A tryptophan on a surface helix is the most distinctive residue of this site on GTP cyclohydrolase from Coxiellaceae bacterium. Small alanine and serine side chains follow it along the helix, bordered by charged and polar ones. The binder is a helical miniprotein of 79 residues. Every structure here is a prediction, and every binding outcome is inferred from those predictions, not from experiment.

Target sequence: MHMFIIELTYTQPIDIVEQWLASHKAYLQEHFASGEFIASGPKIPRDGGIIVCIADQKSIQALIEEDPFYQQGIAEFRVREFKVSRHHDALKRLVDSDSSA

Starting binder: MRRYRKALIKSLQGAVRILIKTGSERAARDYYDRKAREHVREFARTPEATPEELRSLREFAAFNRELLEEAIERARARQ

Computed backbone of the complex, before any changes:
Amino acid sequence: MHMFIIELTYTQPIDIVEQWLASHKAYLQEHFASGEFIASGPKIPRDGGIIVCIADQKSIQALIEEDPFYQQGIAEFRVREFKVSRHHDALKRLVDSDSSA
Amino acid sequence: MRRYRKALIKSLQGAVRILIKTGSERAARDYYDRKAREHVREFARTPEATPEELRSLREFAAFNRELLEEAIERARARQ
């Protein structure tokens, strides 16, 4: 079972980011509804954001490319993959639905 | 159904682009409302369109419509 930390770092001024924020929120809502996204939010300080998601290696790039912030060149994306050895019980349904084990 | 959810996101992007380029709130709303209706109608004609799935897509279309209104409010605040 694998998870990804997706870090976005803005490459445009915050005014430009806020113009496209509506589209980004719609993208986030779609993937929260699907269960692919676990959490997201702005970094502190707000020079970008973080998305925590359940995906596999072959799908992570496609998920990133669906983000309007990627499509409009508003942020650079950095991805960190990790194998889930342990998780909180509250996540069990999301982890089990994606796992073959 | 994922195709149609992506089309709704693209429709919102297009509406935002119109708002930025022209400043016209009405043109942005009209564009989104027309595109969203088209995508929902196209989905409704597919074999996948159960009442539950159609309701889900309509709810997503409405959620995106609210996001368009937020974008309009932000644009007003910058004036």

The starting binder meets the target with helices 1 and 3. Helix 1 runs from the target's Glu36 and Glu30 to the tryptophan, Trp20, while helix 3 lies along target Gln29, Lys25 and Glu18. All replacements are in the binder, and each mutant is built on and compared with the best design so far, called the template.

Leu12→Glu puts an acid in helix 1, where the leucine rests against target Ala22. Predicted binding is reduced, and the mutant has no reliable bound pose. A likely reason is that the carboxylate must shed water beside a methyl group that offers it nothing in return.

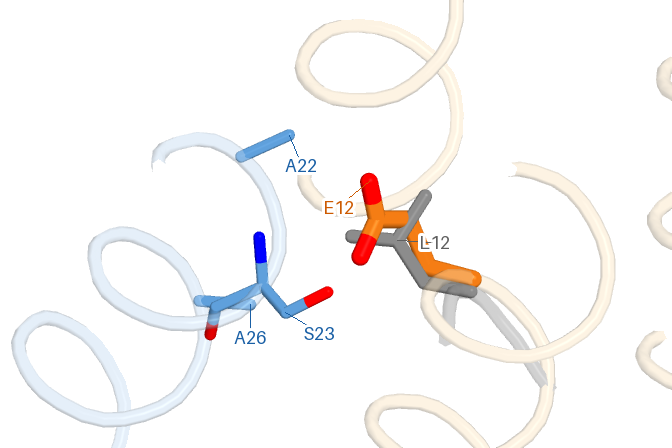
Leu12→Glu laid onto the template's pose, with the old side chain in gray, the new one in orange, and target Ala22, Ser23 and Ala26 in blue. In every panel, a dashed line is a polar contact in that particular model; the text follows the consensus of the predictions, so the two can differ.

Phe63→Tyr adds a hydroxyl to a helix 3 ring that lies against target Gln29. Predicted binding is essentially unchanged, and the template stays. Tyrosine makes the same contact, and its hydroxyl appears to find no partner.

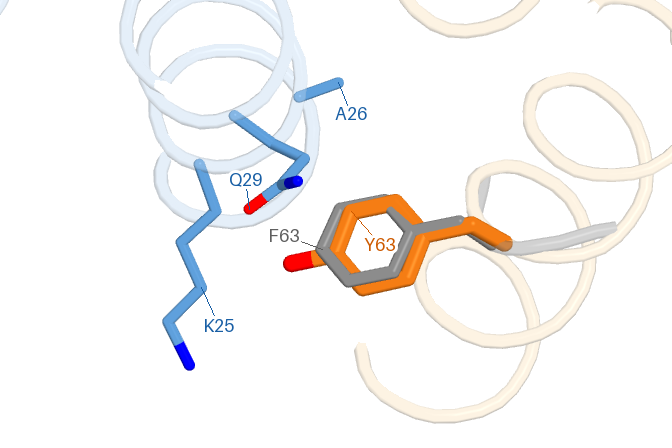
Phe63→Tyr beside target Lys25, Ala26 and Gln29.

Leu67→Gln makes a helix 3 position polar where the leucine touches target Ala22, Lys25 and Ala26. The mutant is predicted to bind about as well as the template and is not kept. Glutamine holds on to Ala22 and Lys25, while binder Phe60 and Phe63 take up Ala26. Binder Leu12 gains target Ser23, and binder Arg5 loses its salt bridge to Glu30. A flexible side chain of about leucine's size seems acceptable here.

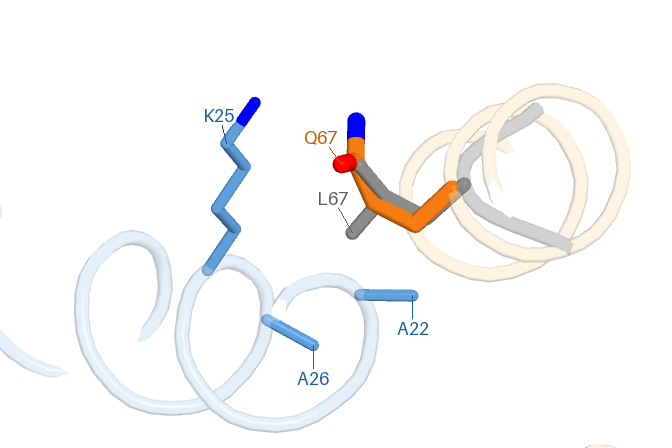
Leu67→Gln with target Ala22, Lys25 and Ala26.

Gln13→Met replaces a helix 1 amide that contacts target Trp20 and Pro68 and hydrogen-bonds to Gln71. Predicted binding is greatly improved, and this mutant becomes the template. Methionine gives up the hydrogen bond, keeps Trp20 and Pro68, and reaches target Gln72. Its pliable, nonpolar chain probably suits the tryptophan and proline rings better than an amide does. Elsewhere, binder Arg78 gains a salt bridge to target Glu18 and a hydrogen bond to the Asp15 backbone, while binder Leu12 loses touch with Ala22.

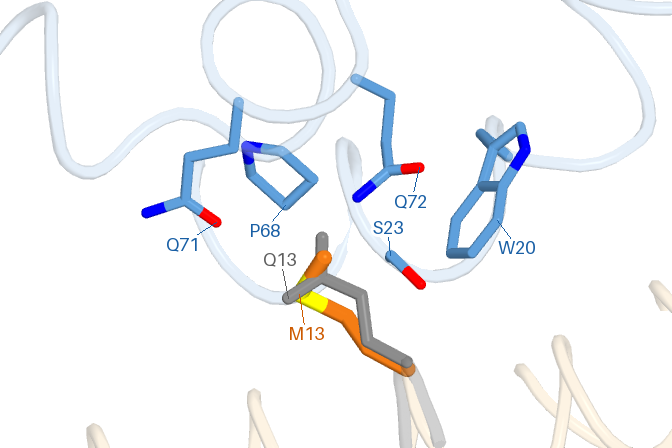
Gln13→Met among target Trp20, Ser23, Pro68, Gln71 and Gln72.

Ile20→Leu/Arg78→Ile changes a helix 1 residue lying on target Gln19 and Trp20, along with the helix 3 arginine that now engages Asp15 and Glu18. The pair is predicted to diminish binding and is dropped. Leu20 keeps the same neighbors, but Ile78 only grazes target Asp15 and Gln19. Losing the arginine's polar contacts is a plausible cost, even though binder Arg74 picks up a salt bridge to Glu18. The altered branching at position 20 could also contribute.

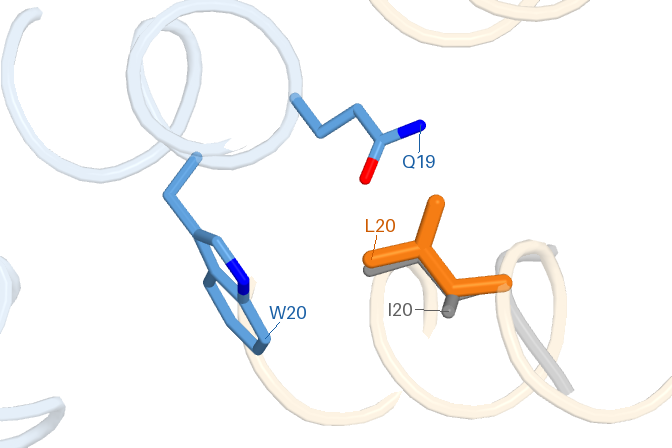
Ile20→Leu against target Gln19 and Trp20.

Arg5→Ile/Leu67→His removes a helix 1 arginine that leans on target Glu30 and pairs with its charge, and puts an imidazole where leucine covers Ala22, Lys25 and Ala26. Predicted binding is sharply reduced, with no dependable placement on the target. The lost salt bridge, a rigid polar ring at position 67, or both may be responsible.

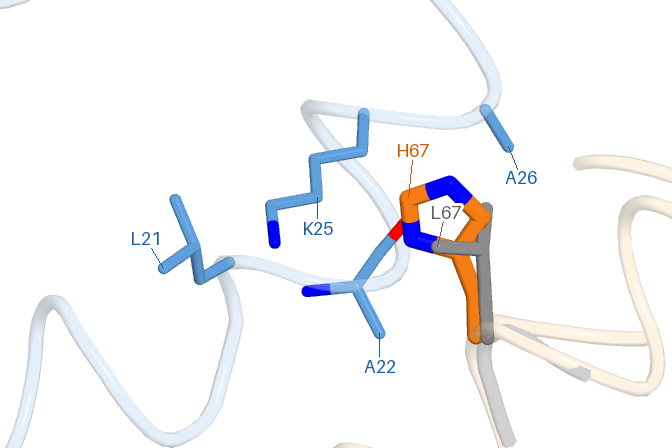
Leu67→His laid onto the template's pose, with target Leu21, Ala22, Lys25 and Ala26.

Ile9→Met/Arg74→Lys alters a helix 1 contact with target Ala26 and Glu30, and a helix 3 arginine that touches target Glu18 close to the like charge of Lys25. Predicted binding is reduced. Met9 retains both neighbors and Lys74 forms a salt bridge with Glu18, so the contacts do not explain the loss, and neither replacement can be singled out.

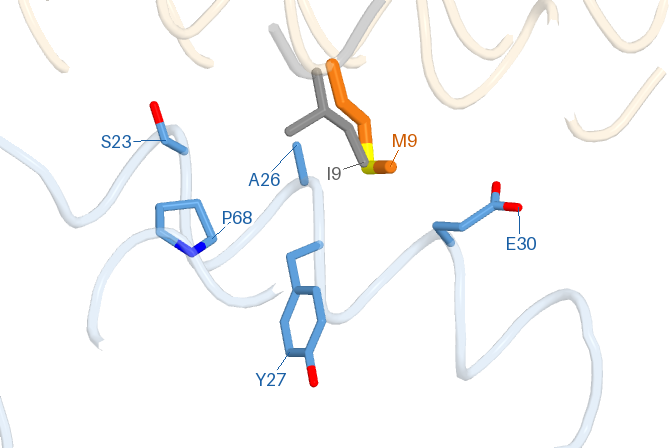
Ile9→Met near target Ser23, Ala26, Tyr27, Glu30 and Pro68.

Ile9→Arg puts a positive charge in place of the same isoleucine, over target Ala26 and Glu30. This is predicted to diminish binding greatly. The arginine adds a contact with target Tyr27 and salt bridges to Glu30 and Glu66, but binder Arg5 leaves Glu30 for Ala33, and binder Met13 comes off Trp20. The longer side chain seems to win its ion pairs at the expense of more valuable contacts.

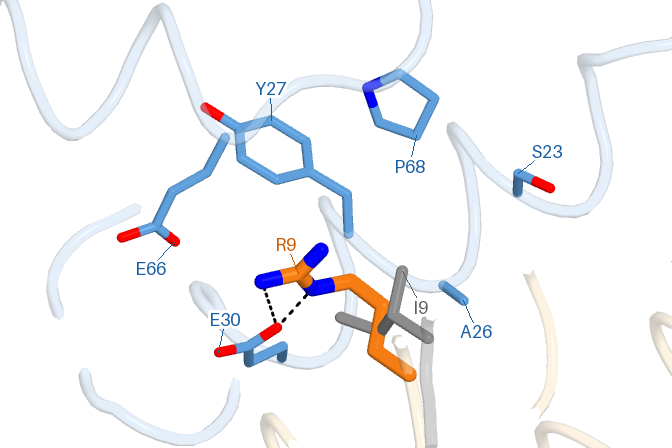
Ile9→Arg with target Ala26, Tyr27, Glu30 and Glu66.

Phe63→Tyr recurs on the template carrying Met13, where the phenylalanine still meets target Gln29. Predicted binding is again about unchanged, and the mutant is set aside. The ring keeps its Gln29 contact and adds nothing new.

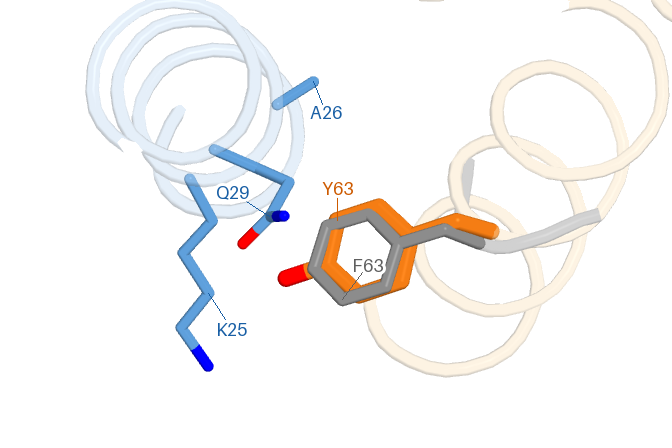
Phe63→Tyr with target Lys25, Ala26 and Gln29.

Phe63→Tyr/Asn64→Val combines that replacement beside target Gln29 with one at the next residue, an asparagine that only brushes target Ala26. Predicted binding is improved, and both enter the template. Tyr63 stays on Gln29, and Val64 also scarcely reaches Ala26. Binder Leu12 settles against target Ala22 and Ser23, and binder Arg2 gains a salt bridge to Glu30, while binder Arg78 loses its bonds to Asp15 and Glu18. Since tyrosine alone is neutral, valine is the likely source of the gain, by itself or together with tyrosine. It may adjust how the binder's helices sit together.

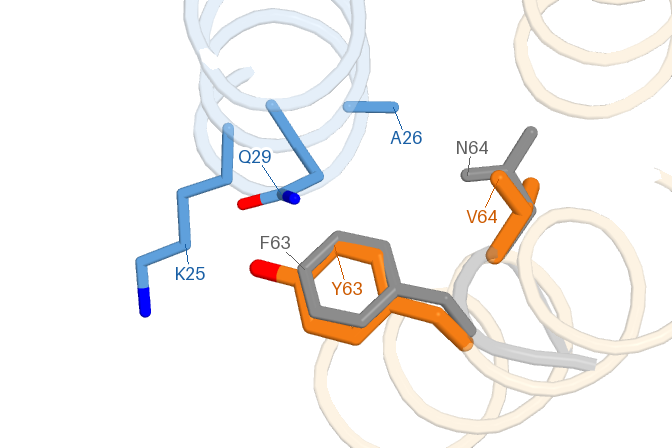
Phe63→Tyr/Asn64→Val facing target Lys25, Ala26 and Gln29.

Leu67→Trp introduces an indole where the template's leucine touches target Lys25 and Ala26. Predicted binding is greatly reduced, and no trustworthy complex emerges. The helices probably approach too closely here to admit so large a ring.

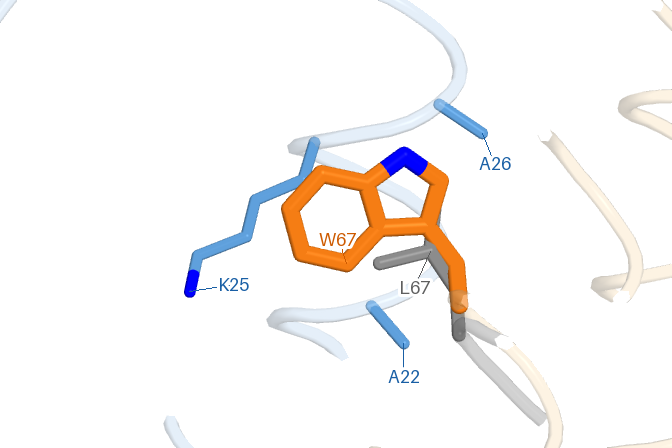
Leu67→Trp at target Ala22, Lys25 and Ala26.

Leu12→Phe enlarges the side chain lying on target Ala22 and Ser23 while keeping it nonpolar. The replacement is predicted to diminish binding severely, and the pose becomes uncertain. Taken with the glutamate mutant, this suggests that position 12 needs leucine's size and shape as well as its hydrophobicity.

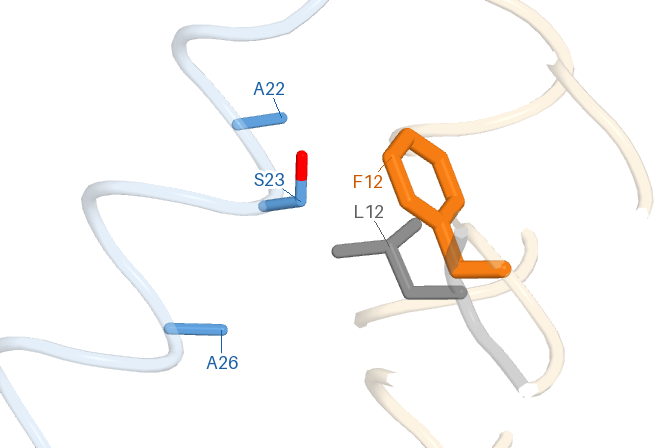
Leu12→Phe beside target Ala22, Ser23 and Ala26.

Lys35→Leu removes a charge from helix 2, at a position with no lasting target contact. Predicted binding is effectively unchanged, and lysine stays. The leucine also makes no steady contact, presumably because it is too far from the interface.

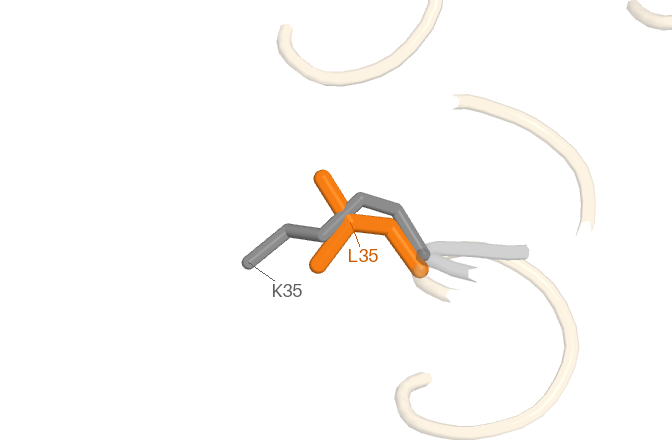
Lys35→Leu, with no target residue near enough to be drawn.

Val16→Glu places an acid in helix 1 where valine rests on target Trp20. It is predicted to boost binding greatly and is carried forward. Glutamate keeps the Trp20 contact, lies against target Ser23, and hydrogen-bonds to that serine's side chain and to the backbone of Ala22 and Ser23. Its methylenes can still cover the ring, while its carboxylate apparently finds partners that repay the loss of water. Elsewhere, binder Arg2 gains a hydrogen bond to target His31, and binder Arg74 trades a salt bridge with Glu18 for packing against Glu18 and Leu21.

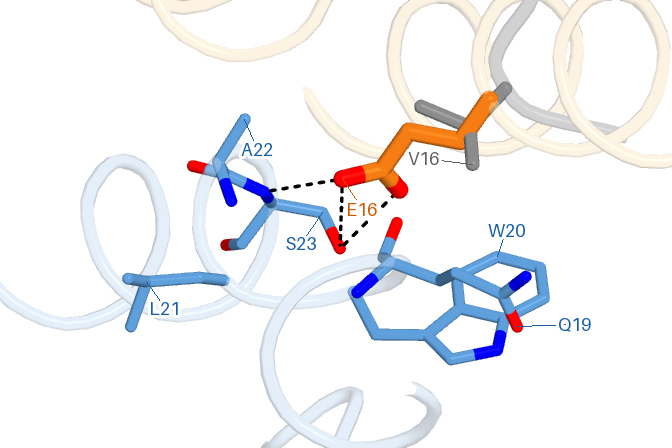
Val16→Glu with target Gln19, Trp20, Leu21, Ala22 and Ser23.

Arg5→Phe substitutes an aromatic ring for the arginine that lies along target Glu30 and forms a salt bridge with it. Predicted binding is about unchanged, so arginine remains. The ring still touches Glu30, binder Lys6 takes over the salt bridge, and binder Phe60 gains target Ala26. A neighboring positive charge seems able to cover for Arg5.

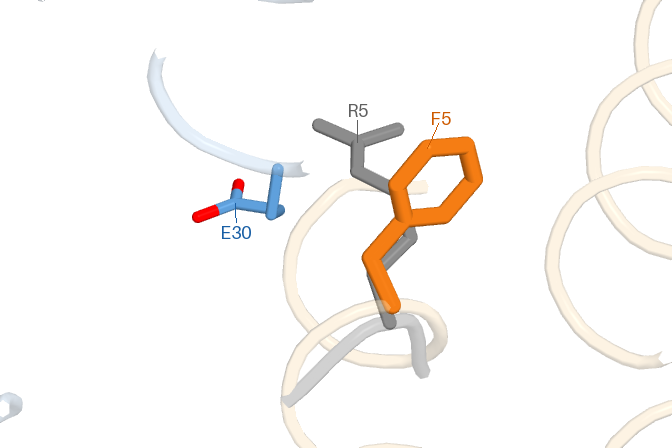
Arg5→Phe next to target Glu30.

Leu67→Phe sets a phenyl ring where leucine now contacts target Ala22, Lys25 and Ala26. Predicted binding is reduced. The ring keeps those neighbors and adds Gln29, and binder Lys6 and Met13 gain target Glu66 and Gln71, respectively. However, binder Phe60 loses Gln29, and binder Arg2 loses its bonds to Glu30 and His31. The extra bulk may shift the binder, which would fit the tolerance of glutamine and the poor showing of every mutant with a ring here.

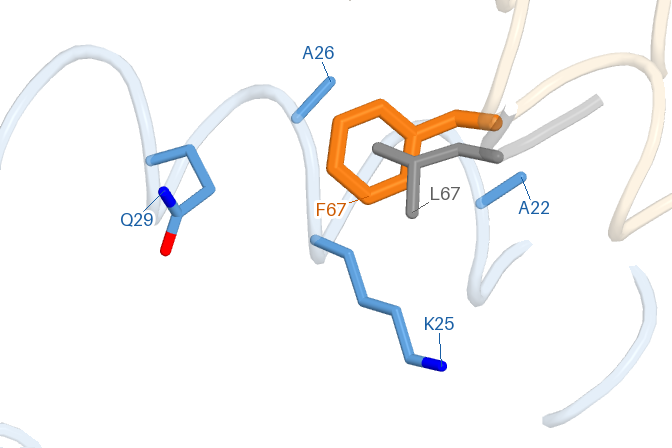
Leu67→Phe among target Ala22, Lys25, Ala26 and Gln29.

Arg2→His shortens a helix 1 residue that forms salt bridges with target Glu30 and Glu36 and a hydrogen bond with His31. Predicted binding is nearly unchanged, and the template stands. Histidine makes only a hydrogen bond to Glu30. The arginine's ion pairs may be worth little because they lie at the rim, where water competes for them.

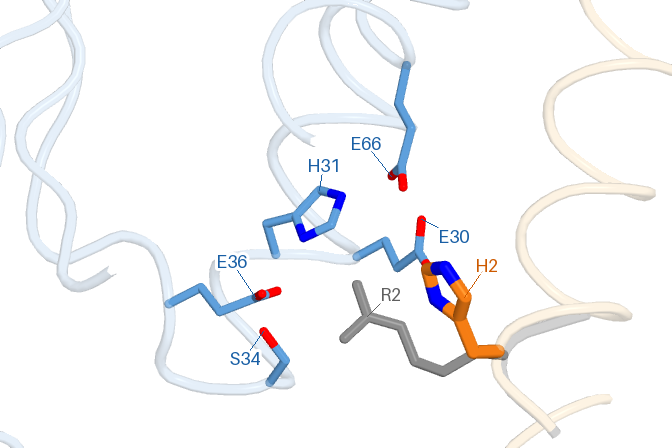
Arg2→His near target Glu30, His31, Ser34, Glu36 and Glu66.

Thr46→Ser trims a methyl group from a loop residue with no persistent target contact. Predicted binding shows no real change, and threonine is retained. Serine does not engage the target either, which probably explains the result.

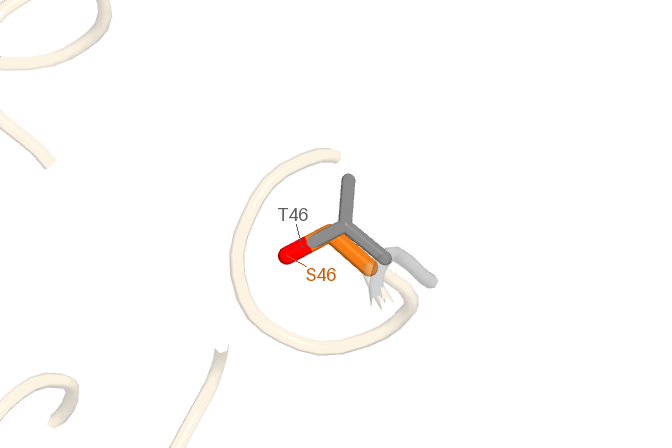
Thr46→Ser, with no target residue close enough to appear.

The best design overall is Gln13→Met/Val16→Glu/Phe63→Tyr/Asn64→Val. Its predicted binding is greatly improved over the starting binder's, and its interface is modelled with confidence.

Final binder: MRRYRKALIKSLMGAERILIKTGSERAARDYYDRKAREHVREFARTPEATPEELRSLREFAAYVRELLEEAIERARARQ

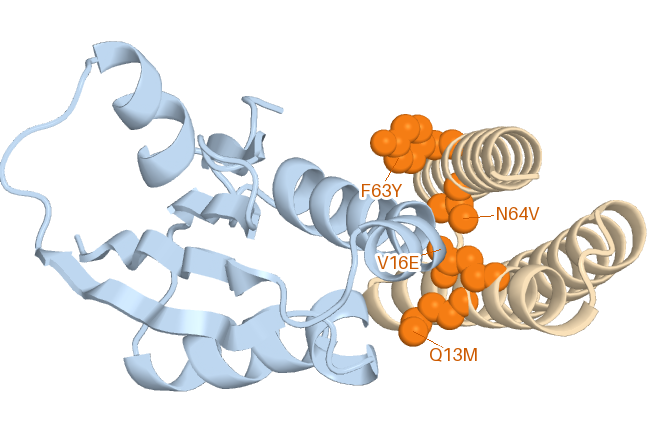
The whole final complex, with the target in pale blue, the binder in pale orange, and side chains that differ from the start as orange spheres.

The predictions favor a binder that surrounds target Trp20 with helix 1. The largest gains come from a flexible nonpolar methionine at position 13, against target Trp20 and Pro68, and a glutamate at 16 that covers the ring while hydrogen-bonding to target Ala22 and Ser23. Binder Arg17 and Ile20 complete that patch. Over the target's small Ala22 and Ala26, the models prefer medium aliphatic side chains: isoleucine at 9 and leucine at 12 and 67, with glutamine tolerated at 67. Aromatic residues at 60 and 63 cover target Gln29, and valine at 64 helps in the company of Tyr63.

Around this core, binder Arg2, Arg5, Lys6 and Arg78 meet target glutamates, and binder Glu70 pairs with target Lys25, although positions 2 and 5 can each lose their arginine at little predicted cost. The predictions argue against aromatic rings at 12 or 67, an acid at 12 and arginine at 9, and more generally against adding contacts that displace those already holding the helices on the target.